The target is the YlxR domain-containing protein.

Target sequence: MKQRKVPLRKCVACHEMMPKKQLIRVVKTPEDEVLIDLTGKKSGRGAYLCGKAACFKLAQKSKALDRALKHSVHPDIYEQLSRDFAAVEEEFLAAQGSVQDE

Starting antibody Fv, with heavy (HC) and light (LC) chains each numbered sequentially: VH: EVKLVESGGGLVQPGGSLKLSCATSGFSVSKHIMYWVRQNSEKRLEWVAFILGSGGTTFYADIVKGRFTISRDNAKNTLYLQMSRLKSEDTAMYYCTRDKVQINDNGLILYYFADWGQGTLVTVSA VL: DIQMTQTTSSLSASLGDRVTISCRASQDIFKRLNWYQQKPDGTVKLLIFYASNLESGVPSRFSGSGSGTDYSLTISNLEQEDIATYFCQQDLGSHVTFGGGTKLEIL

The two are predicted to dock like this:
Amino acid sequence: MKQRKVPLRKCVACHEMMPKKQLIRVVKTPEDEVLIDLTGKKSGRGAYLCGKAACFKLAQKSKALDRALKHSVHPDIYEQLSRDFAAVEEEFLAAQGSVQDE
Amino acid sequence: EVKLVESGGGLVQPGGSLKLSCATSGFSVSKHIMYWVRQNSEKRLEWVAFILGSGGTTFYADIVKGRFTISRDNAKNTLYLQMSRLKSEDTAMYYCTRDKVQINDNGLILYYFADWGQGTLVTVSA
Amino acid sequence: DIQMTQTTSSLSASLGDRVTISCRASQDIFKRLNWYQQKPDGTVKLLIFYASNLESGVPSRFSGSGSGTDYSLTISNLEQEDIATYFCQQDLGSHVTFGGGTKLEIL
Repeated sequence: MKQRKVPLRKCVACHEMMPKKQLIRVVKTPEDEVLIDLTGKKSGRGAYLCGKAACFKLAQKSKALDRALKHSVHPDIYEQLSRDFAAVEEEFLAAQGSVQDE
Repeated sequence: EVKLVESGGGLVQPGGSLKLSCATSGFSVSKHIMYWVRQNSEKRLEWVAFILGSGGTTFYADIVKGRFTISRDNAKNTLYLQMSRLKSEDTAMYYCTRDKVQINDNGLILYYFADWGQGTLVTVSA
Repeated sequence: DIQMTQTTSSLSASLGDRVTISCRASQDIFKRLNWYQQKPDGTVKLLIFYASNLESGVPSRFSGSGSGTDYSLTISNLEQEDIATYFCQQDLGSHVTFGGGTKLEIL
């Protein structure tokens, strides 16, 4: 019997593959807003990123979100996304625990 | 009811040290972004430092970096500002503030200084 | 750091007037701008967040607008209790900065 497949995604900054639940989805909405998608279901082009401060810094330096989202992302938005994750980390982890991957 | 009460201000000579406290009630200090903001004699407001709720990561304004340390004691529900090598430019009313994090209809995470204490005065004078 | 400029440091108006206080950022702050009222006794209160959202309990005669680098606070139908200093504040990234304040006096 095959083991159950765990959905993997690549962190756009460090390029490591890991379970989707361990990554932050950053989305560019149809309104051209770049924000953290807490549910994983928000409409728009998405990219996945590790929640580590080092990965946010690496993404900013390499413009990883600009390429992944096909949208110019101001450096201050990268800092804002890092602050956003830290501010909602507890809520994000709780929501991930209740959401099944499909 | 949310309350923030600053203390520990006073007169100190240049090069001296002070530790400010912010006693809080009505919320858990560990679950909010907490700030120190100061207002000088010209009435200009300056952010000094903040500490994130999760993980306790700290941030400092460049003018105080290396001299000031923000910290908290979760058991006492108290925020601190340790100030060292004080200068006359540090003379100000020091406010403790609590951030309120909101998520708007578009999913943006918004920050503002929702609750302010009454301040504690620090005077740095020879 | 992002500089926030309130070019008008003081203004006077009459009861019932409509006033507009301007705030300019040194770069795009993506509407991450808040407005605060400081009463003469030193107490500080949030009025507007995210450029245009009215905080609960704030009178509807206060409104905010703007985007990019240019923002404004409008107070319609001035009342005596509106004697205060008004500060804008940007909250983009990790470096919070305030405007220099605009002191409002009522004649």

All structures and binding effects described here come from computation rather than experiment.

What do HC Y35F and HC G107E do to the starting design, our first reference? The modelled interaction gets far weaker. HC Tyr35 in CDR-H1 hydrogen-bonds to target Arg83, while HC Gly107 in CDR-H3 grazes target Leu35, Ile36 and Lys42. The variant has no reliable pose. Losing the hydroxyl or crowding a charged side chain into glycine's place could each be responsible, and neither mutation is kept.

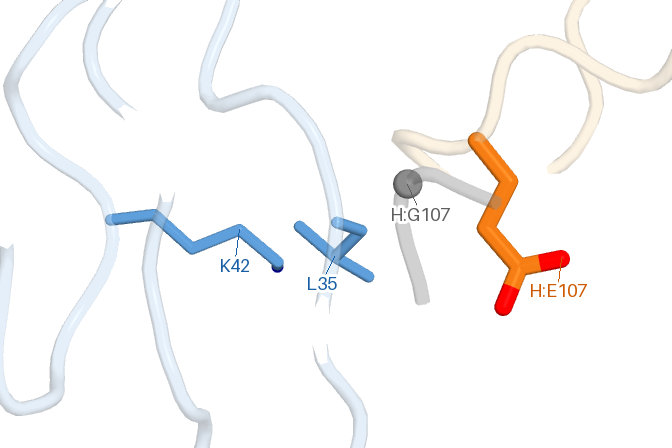
HC G107E near target Leu35 and Lys42, with the old side chain gray, the new one orange and target residues blue. Here and below, any dashes link polar atoms that lie close in one sampled model; the discussion ignores those that don't recur across predictions.

How does HC I109Q fare in CDR-H3? It scores far below the reference. HC Ile109 packs against target Asp84 and Val88, but with glutamine the complex cannot be modelled with confidence. A flexible polar amide is probably a poor substitute for a branched hydrocarbon next to valine, so isoleucine stays.

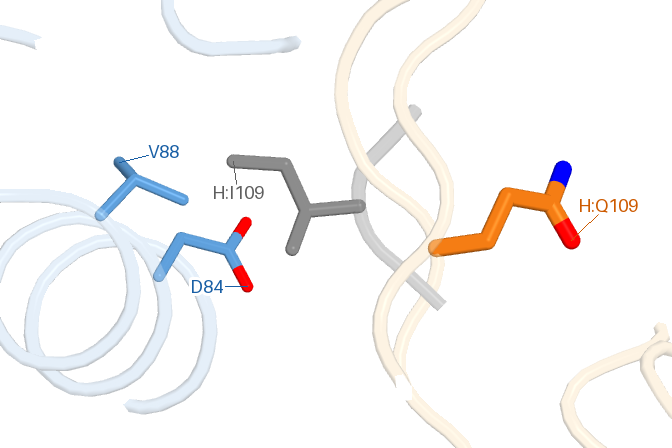
HC I109Q beside target Asp84 and Val88.

What happens with HC L52Q and HC Y111E together? This variant is expected to be a much weaker binder. HC Leu52 in CDR-H2 rests on target Ala86. HC Tyr111 in CDR-H3 lies against target Arg83, Asp84 and Ala87, hydrogen-bonding to the Asp84 side chain and the backbone of Arg83 and Asp84. No dependable pose remains. Glutamate may repel Asp84, though the lost leucine could matter too, and both mutations are dropped.

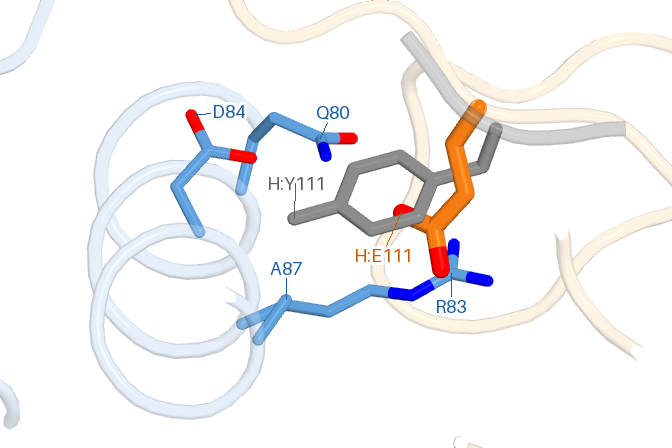
HC Y111E among target Gln80, Arg83, Asp84 and Ala87.

Does LC S94G in CDR-L3 make a difference? It scores about level with the reference, which stands. LC Ser94 only brushes target Glu79, and glycine just as lightly meets target Gln80 and Arg83. A backbone hydrogen bond to Arg83 passes from LC Gly93 to LC Asp91, while HC Lys31 and Ser54 lose their links to target Glu90 and Glu89. Serine seems to contribute little in this pose.

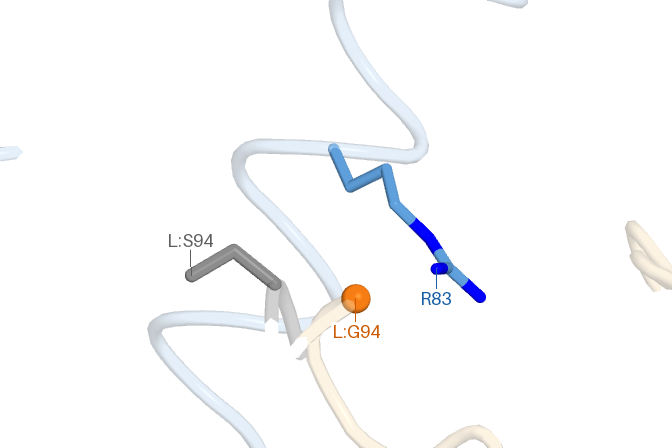
LC S94G near target Arg83.

What comes of combining HC T57L, LC L92Y and LC H95Q? The result is superior by the score and becomes the reference. The pose shifts, and in CDR-L3, LC Tyr92 lies against target Ile77 and Gln80, where leucine had touched Asp76. HC Leu57 in CDR-H2 makes a faint new contact with target Ala86, while LC position 95 has no steady partner before or after.

LC Phe30 gains packing against target Asp32 and Glu33, and LC Arg32 leaves Gln80 for a salt bridge with Glu33. Hydrogen bonds from LC Gln27 to Asp76 and LC Gly93 to Gln80 disappear. The broad tyrosine ring may favor this arrangement, but the round does not isolate its effect.

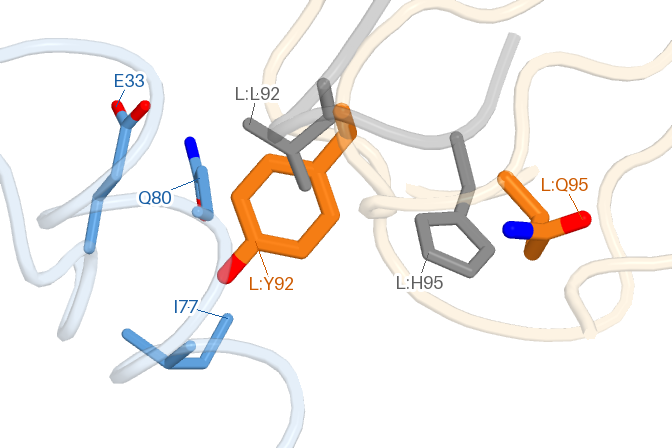
LC L92Y and LC H95Q with target Glu33, Ile77 and Gln80.

How does the new reference respond to HC I109L with HC Y111Q? The modelled interaction becomes much weaker. HC Ile109 now contacts target Leu38 as well as Asp84 and Val88, and HC Tyr111 packs against target Arg83 and Asp84, hydrogen-bonding to the latter. The variant's placement is uncertain. Leucine preserves hydrophobicity but changes the branching, while glutamine gives up the ring. Either could spoil the fit, and neither is retained.

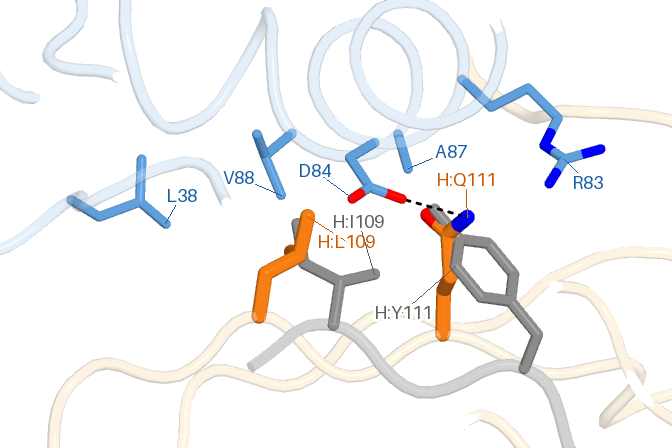
HC I109L and HC Y111Q with target Leu38, Arg83, Asp84, Ala87 and Val88.

What is the effect of HC Q102E in CDR-H3? It is far inferior by the score and is discarded. HC Gln102 hydrogen-bonds to the backbone of target Ala87, whereas glutamate finds no steady contact. LC Phe30 also loses its packing with target Asp32. Although the two side chains are similar in shape, an amide can donate a hydrogen bond to a backbone carbonyl and a charged carboxylate cannot, which likely contributes.

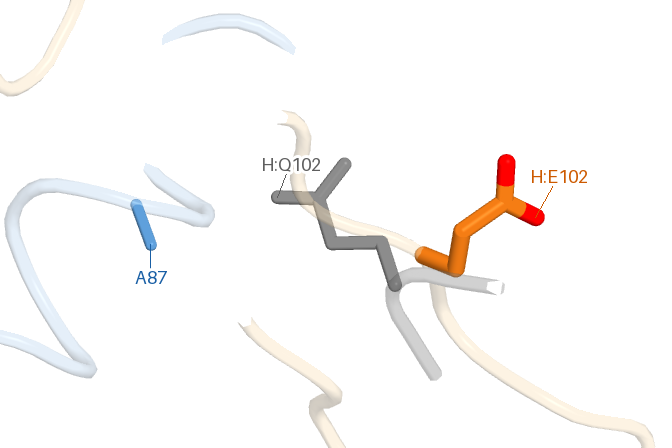
HC Q102E near target Ala87.

And what about LC Y92W? The design is expected to be a far weaker binder, so tyrosine remains. LC Tyr92 fits against target Ile77 and Gln80, but tryptophan yields no trustworthy pose. Its fused rings may be too bulky here, suggesting that aromatic character alone is not enough.

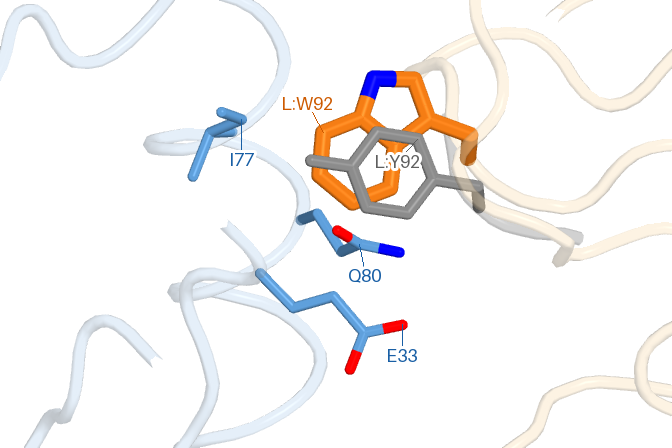
LC Y92W beside target Glu33, Ile77 and Gln80.

Where do HC S28T and HC I33F, both in CDR-H1, take the design? It scores above the reference and replaces it. Neither original residue has a steady target contact. Now HC Thr28 hydrogen-bonds to target Asp101, and HC Phe33 spreads across target Arg83, Ala86 and Ala87. Further packing forms between HC Leu57 and target Ser82, LC Phe30 and target Glu31, and LC Tyr92 and target Glu33. Small alanines plausibly leave room for a ring to lie against the helix, although the two mutations cannot be credited separately.

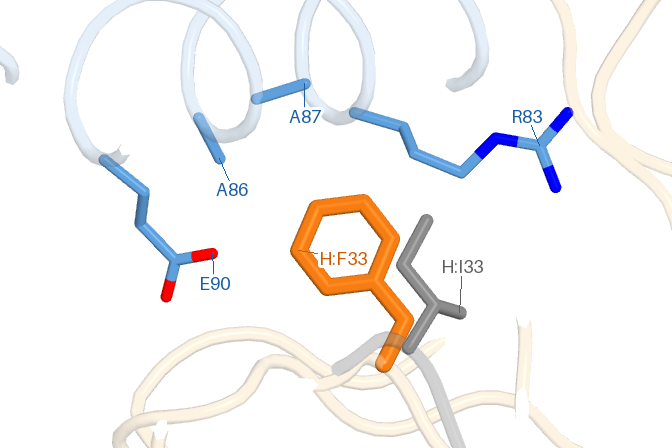
HC I33F with target Arg83, Ala86, Ala87 and Glu90.

What does HC Y111H do? The modelled interaction gets stronger, making this the reference. Like tyrosine, HC His111 packs against target Arg83 and hydrogen-bonds to Asp84, though it gives up the packing on Asp84 and the bonds to both residues' backbone. Meanwhile, LC Asp91 gains backbone and side-chain hydrogen bonds with target Gln80. A smaller ring that can still donate a hydrogen bond may let its neighbors settle better. The earlier glutamate and glutamine had no ring, though each came with another mutation.

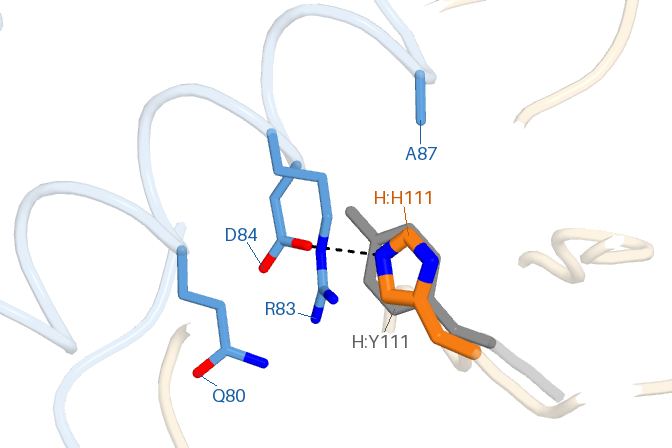
HC Y111H among target Gln80, Arg83, Asp84 and Ala87.

How do HC N106E, LC N53T and LC S94G perform together? They score below the reference and are set aside. HC position 106 in CDR-H3 keeps its backbone bond to target Lys42, and LC position 53 in CDR-L2 has no steady contact either way. By now, LC Ser94 packs against target Asp76 and Glu79 and hydrogen-bonds to both, whereas glycine only bonds to Asp76 through its backbone.

LC Asp91 and Gly93 also lose their bonds to target Gln80. New contacts, including a salt bridge from HC Lys65 to Glu79, apparently do not compensate. A serine that was dispensable earlier may matter in the shifted pose.

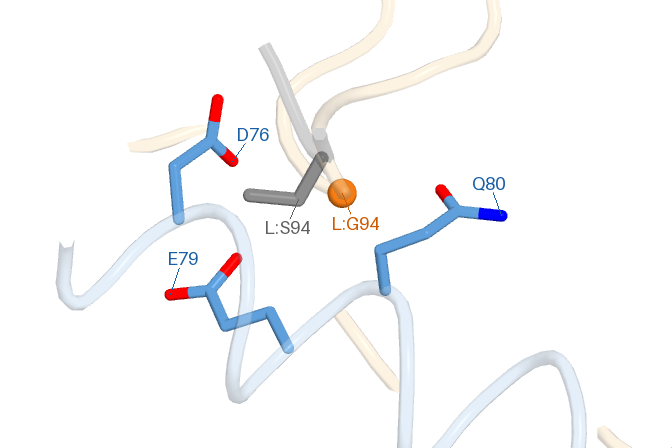
LC S94G with target Asp76, Glu79 and Gln80.

What follows from LC G93S and LC V96P in CDR-L3? The pair is inferior by the score, leaving the reference unchanged. LC Gly93 has a backbone hydrogen bond to target Gln80, while serine merely skims Asp76, Ile77 and Gln80. Proline loses valine's slight contact with target Arg83. HC Val101 gains packing on target Ala87, but LC Asp91 loses a bond to Gln80, and LC Tyr92 loses its packing on target Glu33 and its bond to the Val34 backbone. Both mutations restrict backbone freedom and may distort the loop.

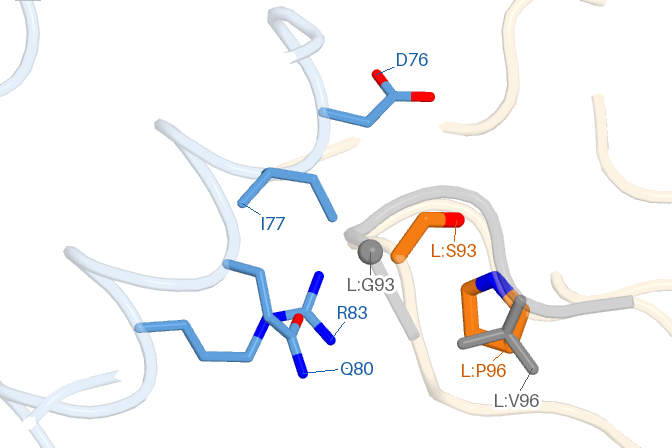
LC G93S and LC V96P with target Asp76, Ile77, Gln80 and Arg83.

What if HC G53R accompanies LC S94G and LC V96P? This combination is expected to be a weaker binder and is not adopted. In CDR-H2, arginine reaches the backbone of target Ala86 and Ala87 with hydrogen bonds where glycine had no steady contact, and HC Val101 again meets Ala87. LC Pro96, like valine, grazes target Arg83. However, LC Gly94 retains only the backbone bond to target Asp76, and LC Asp91 and Gly93 each lose a bond to Gln80. The CDR-L3 losses seem to outweigh the gains.

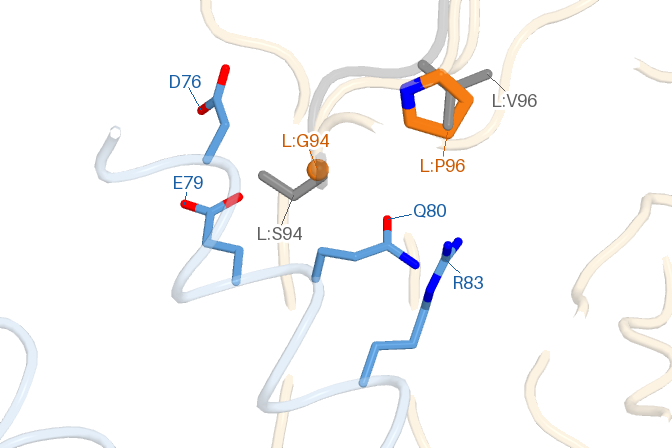
LC S94G and LC V96P with target Asp76, Glu79, Gln80 and Arg83.

How does pairing HC F33Y with LC F30V turn out? It scores far below the reference, and both phenylalanines stay. HC Phe33 covers target Arg83, Ala86 and Ala87, while LC Phe30 in CDR-L1 covers target Glu31, Asp32 and Glu33. The variant cannot be placed reliably. An added hydroxyl might crowd the first patch, or valine might be too small for the second.

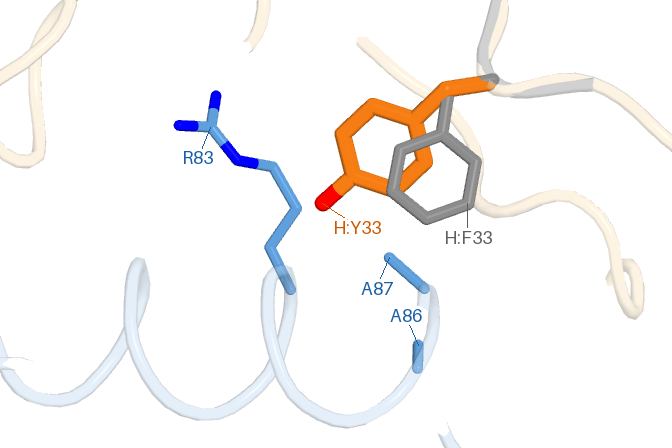
HC F33Y beside target Arg83, Ala86 and Ala87.

What do HC F50R and HC L57R bring to CDR-H2? The modelled interaction is essentially unchanged, so the reference holds. Phe50 and Leu57 pack against target Arg83 and Ser82, respectively. Both arginines form salt bridges with target Glu79, with HC Arg50 also hydrogen-bonding to Gln80 and HC Arg57 to Ser82. Yet Arg50 still lies against Arg83, now placing like charges together. Bonds from HC Tyr35 to Arg83 and the LC Asp91 backbone to Gln80 vanish, while HC His111 gains one to Arg83. Gains and costs appear to cancel.

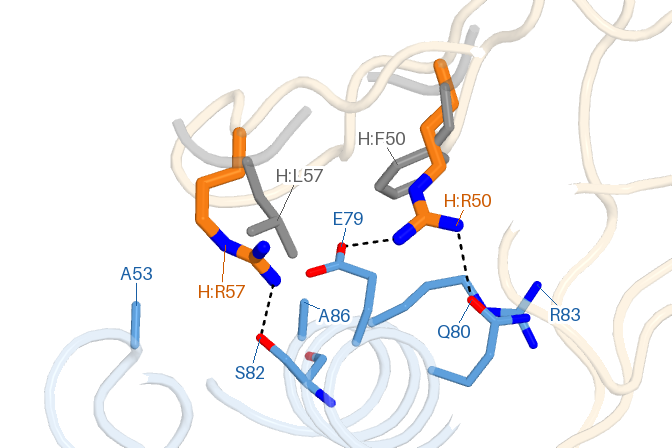
HC F50R and HC L57R with target Glu79, Gln80, Ser82 and Arg83.

The best design overall carries HC S28T, I33F, T57L and Y111H with LC L92Y and H95Q. It has a confidently modelled interface and is expected to be a much stronger binder than the starting antibody.

Its sequence is: VH: EVKLVESGGGLVQPGGSLKLSCATSGFTVSKHFMYWVRQNSEKRLEWVAFILGSGGLTFYADIVKGRFTISRDNAKNTLYLQMSRLKSEDTAMYYCTRDKVQINDNGLILHYFADWGQGTLVTVSA VL: DIQMTQTTSSLSASLGDRVTISCRASQDIFKRLNWYQQKPDGTVKLLIFYASNLESGVPSRFSGSGSGTDYSLTISNLEQEDIATYFCQQDYGSQVTFGGGTKLEIL

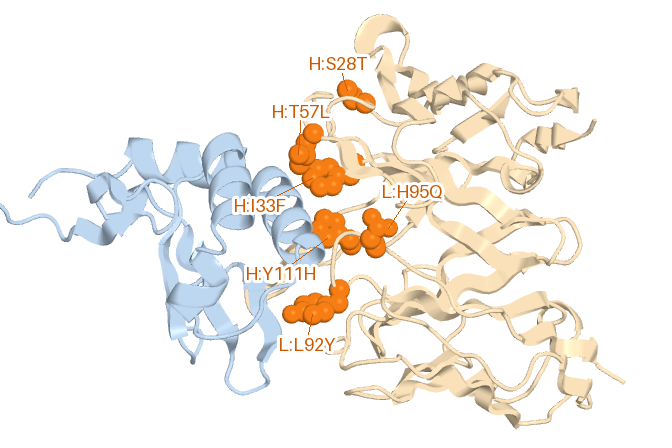
The whole final complex, with the target pale blue, the binder pale orange and side chains that differ from the start as orange spheres.

For this target, the predictions favor close coverage of the helix around Arg83. That means phenylalanine rings at HC 33 and 50, a hydroxyl from HC Tyr35 and a negative charge from LC Asp91. Target Asp84 is best served by a compact hydrogen-bonding ring, HC His111. Nonpolar side chains suit the neighboring surface, with HC Leu52 on target Ala86, HC Leu57 on Ser82, and HC Ile103 and Ile109 on Leu38 and Val88.

On the light chain, the predictions favor Phe30 and Arg32 against the acidic target stretch from Glu31 to Glu33, Tyr92 against target Glu33 and Ile77, and Gly93 and Ser94 for hydrogen bonds to target Gln80, Asp76 and Glu79. They argue against glutamine at HC 109, glutamate at HC 102 and tryptophan at LC 92. Less certainly, since these mutations came in combinations, they discourage removing the ring at HC 111 or LC 30 and altering CDR-L3 in ways that cost its bonds to target Gln80.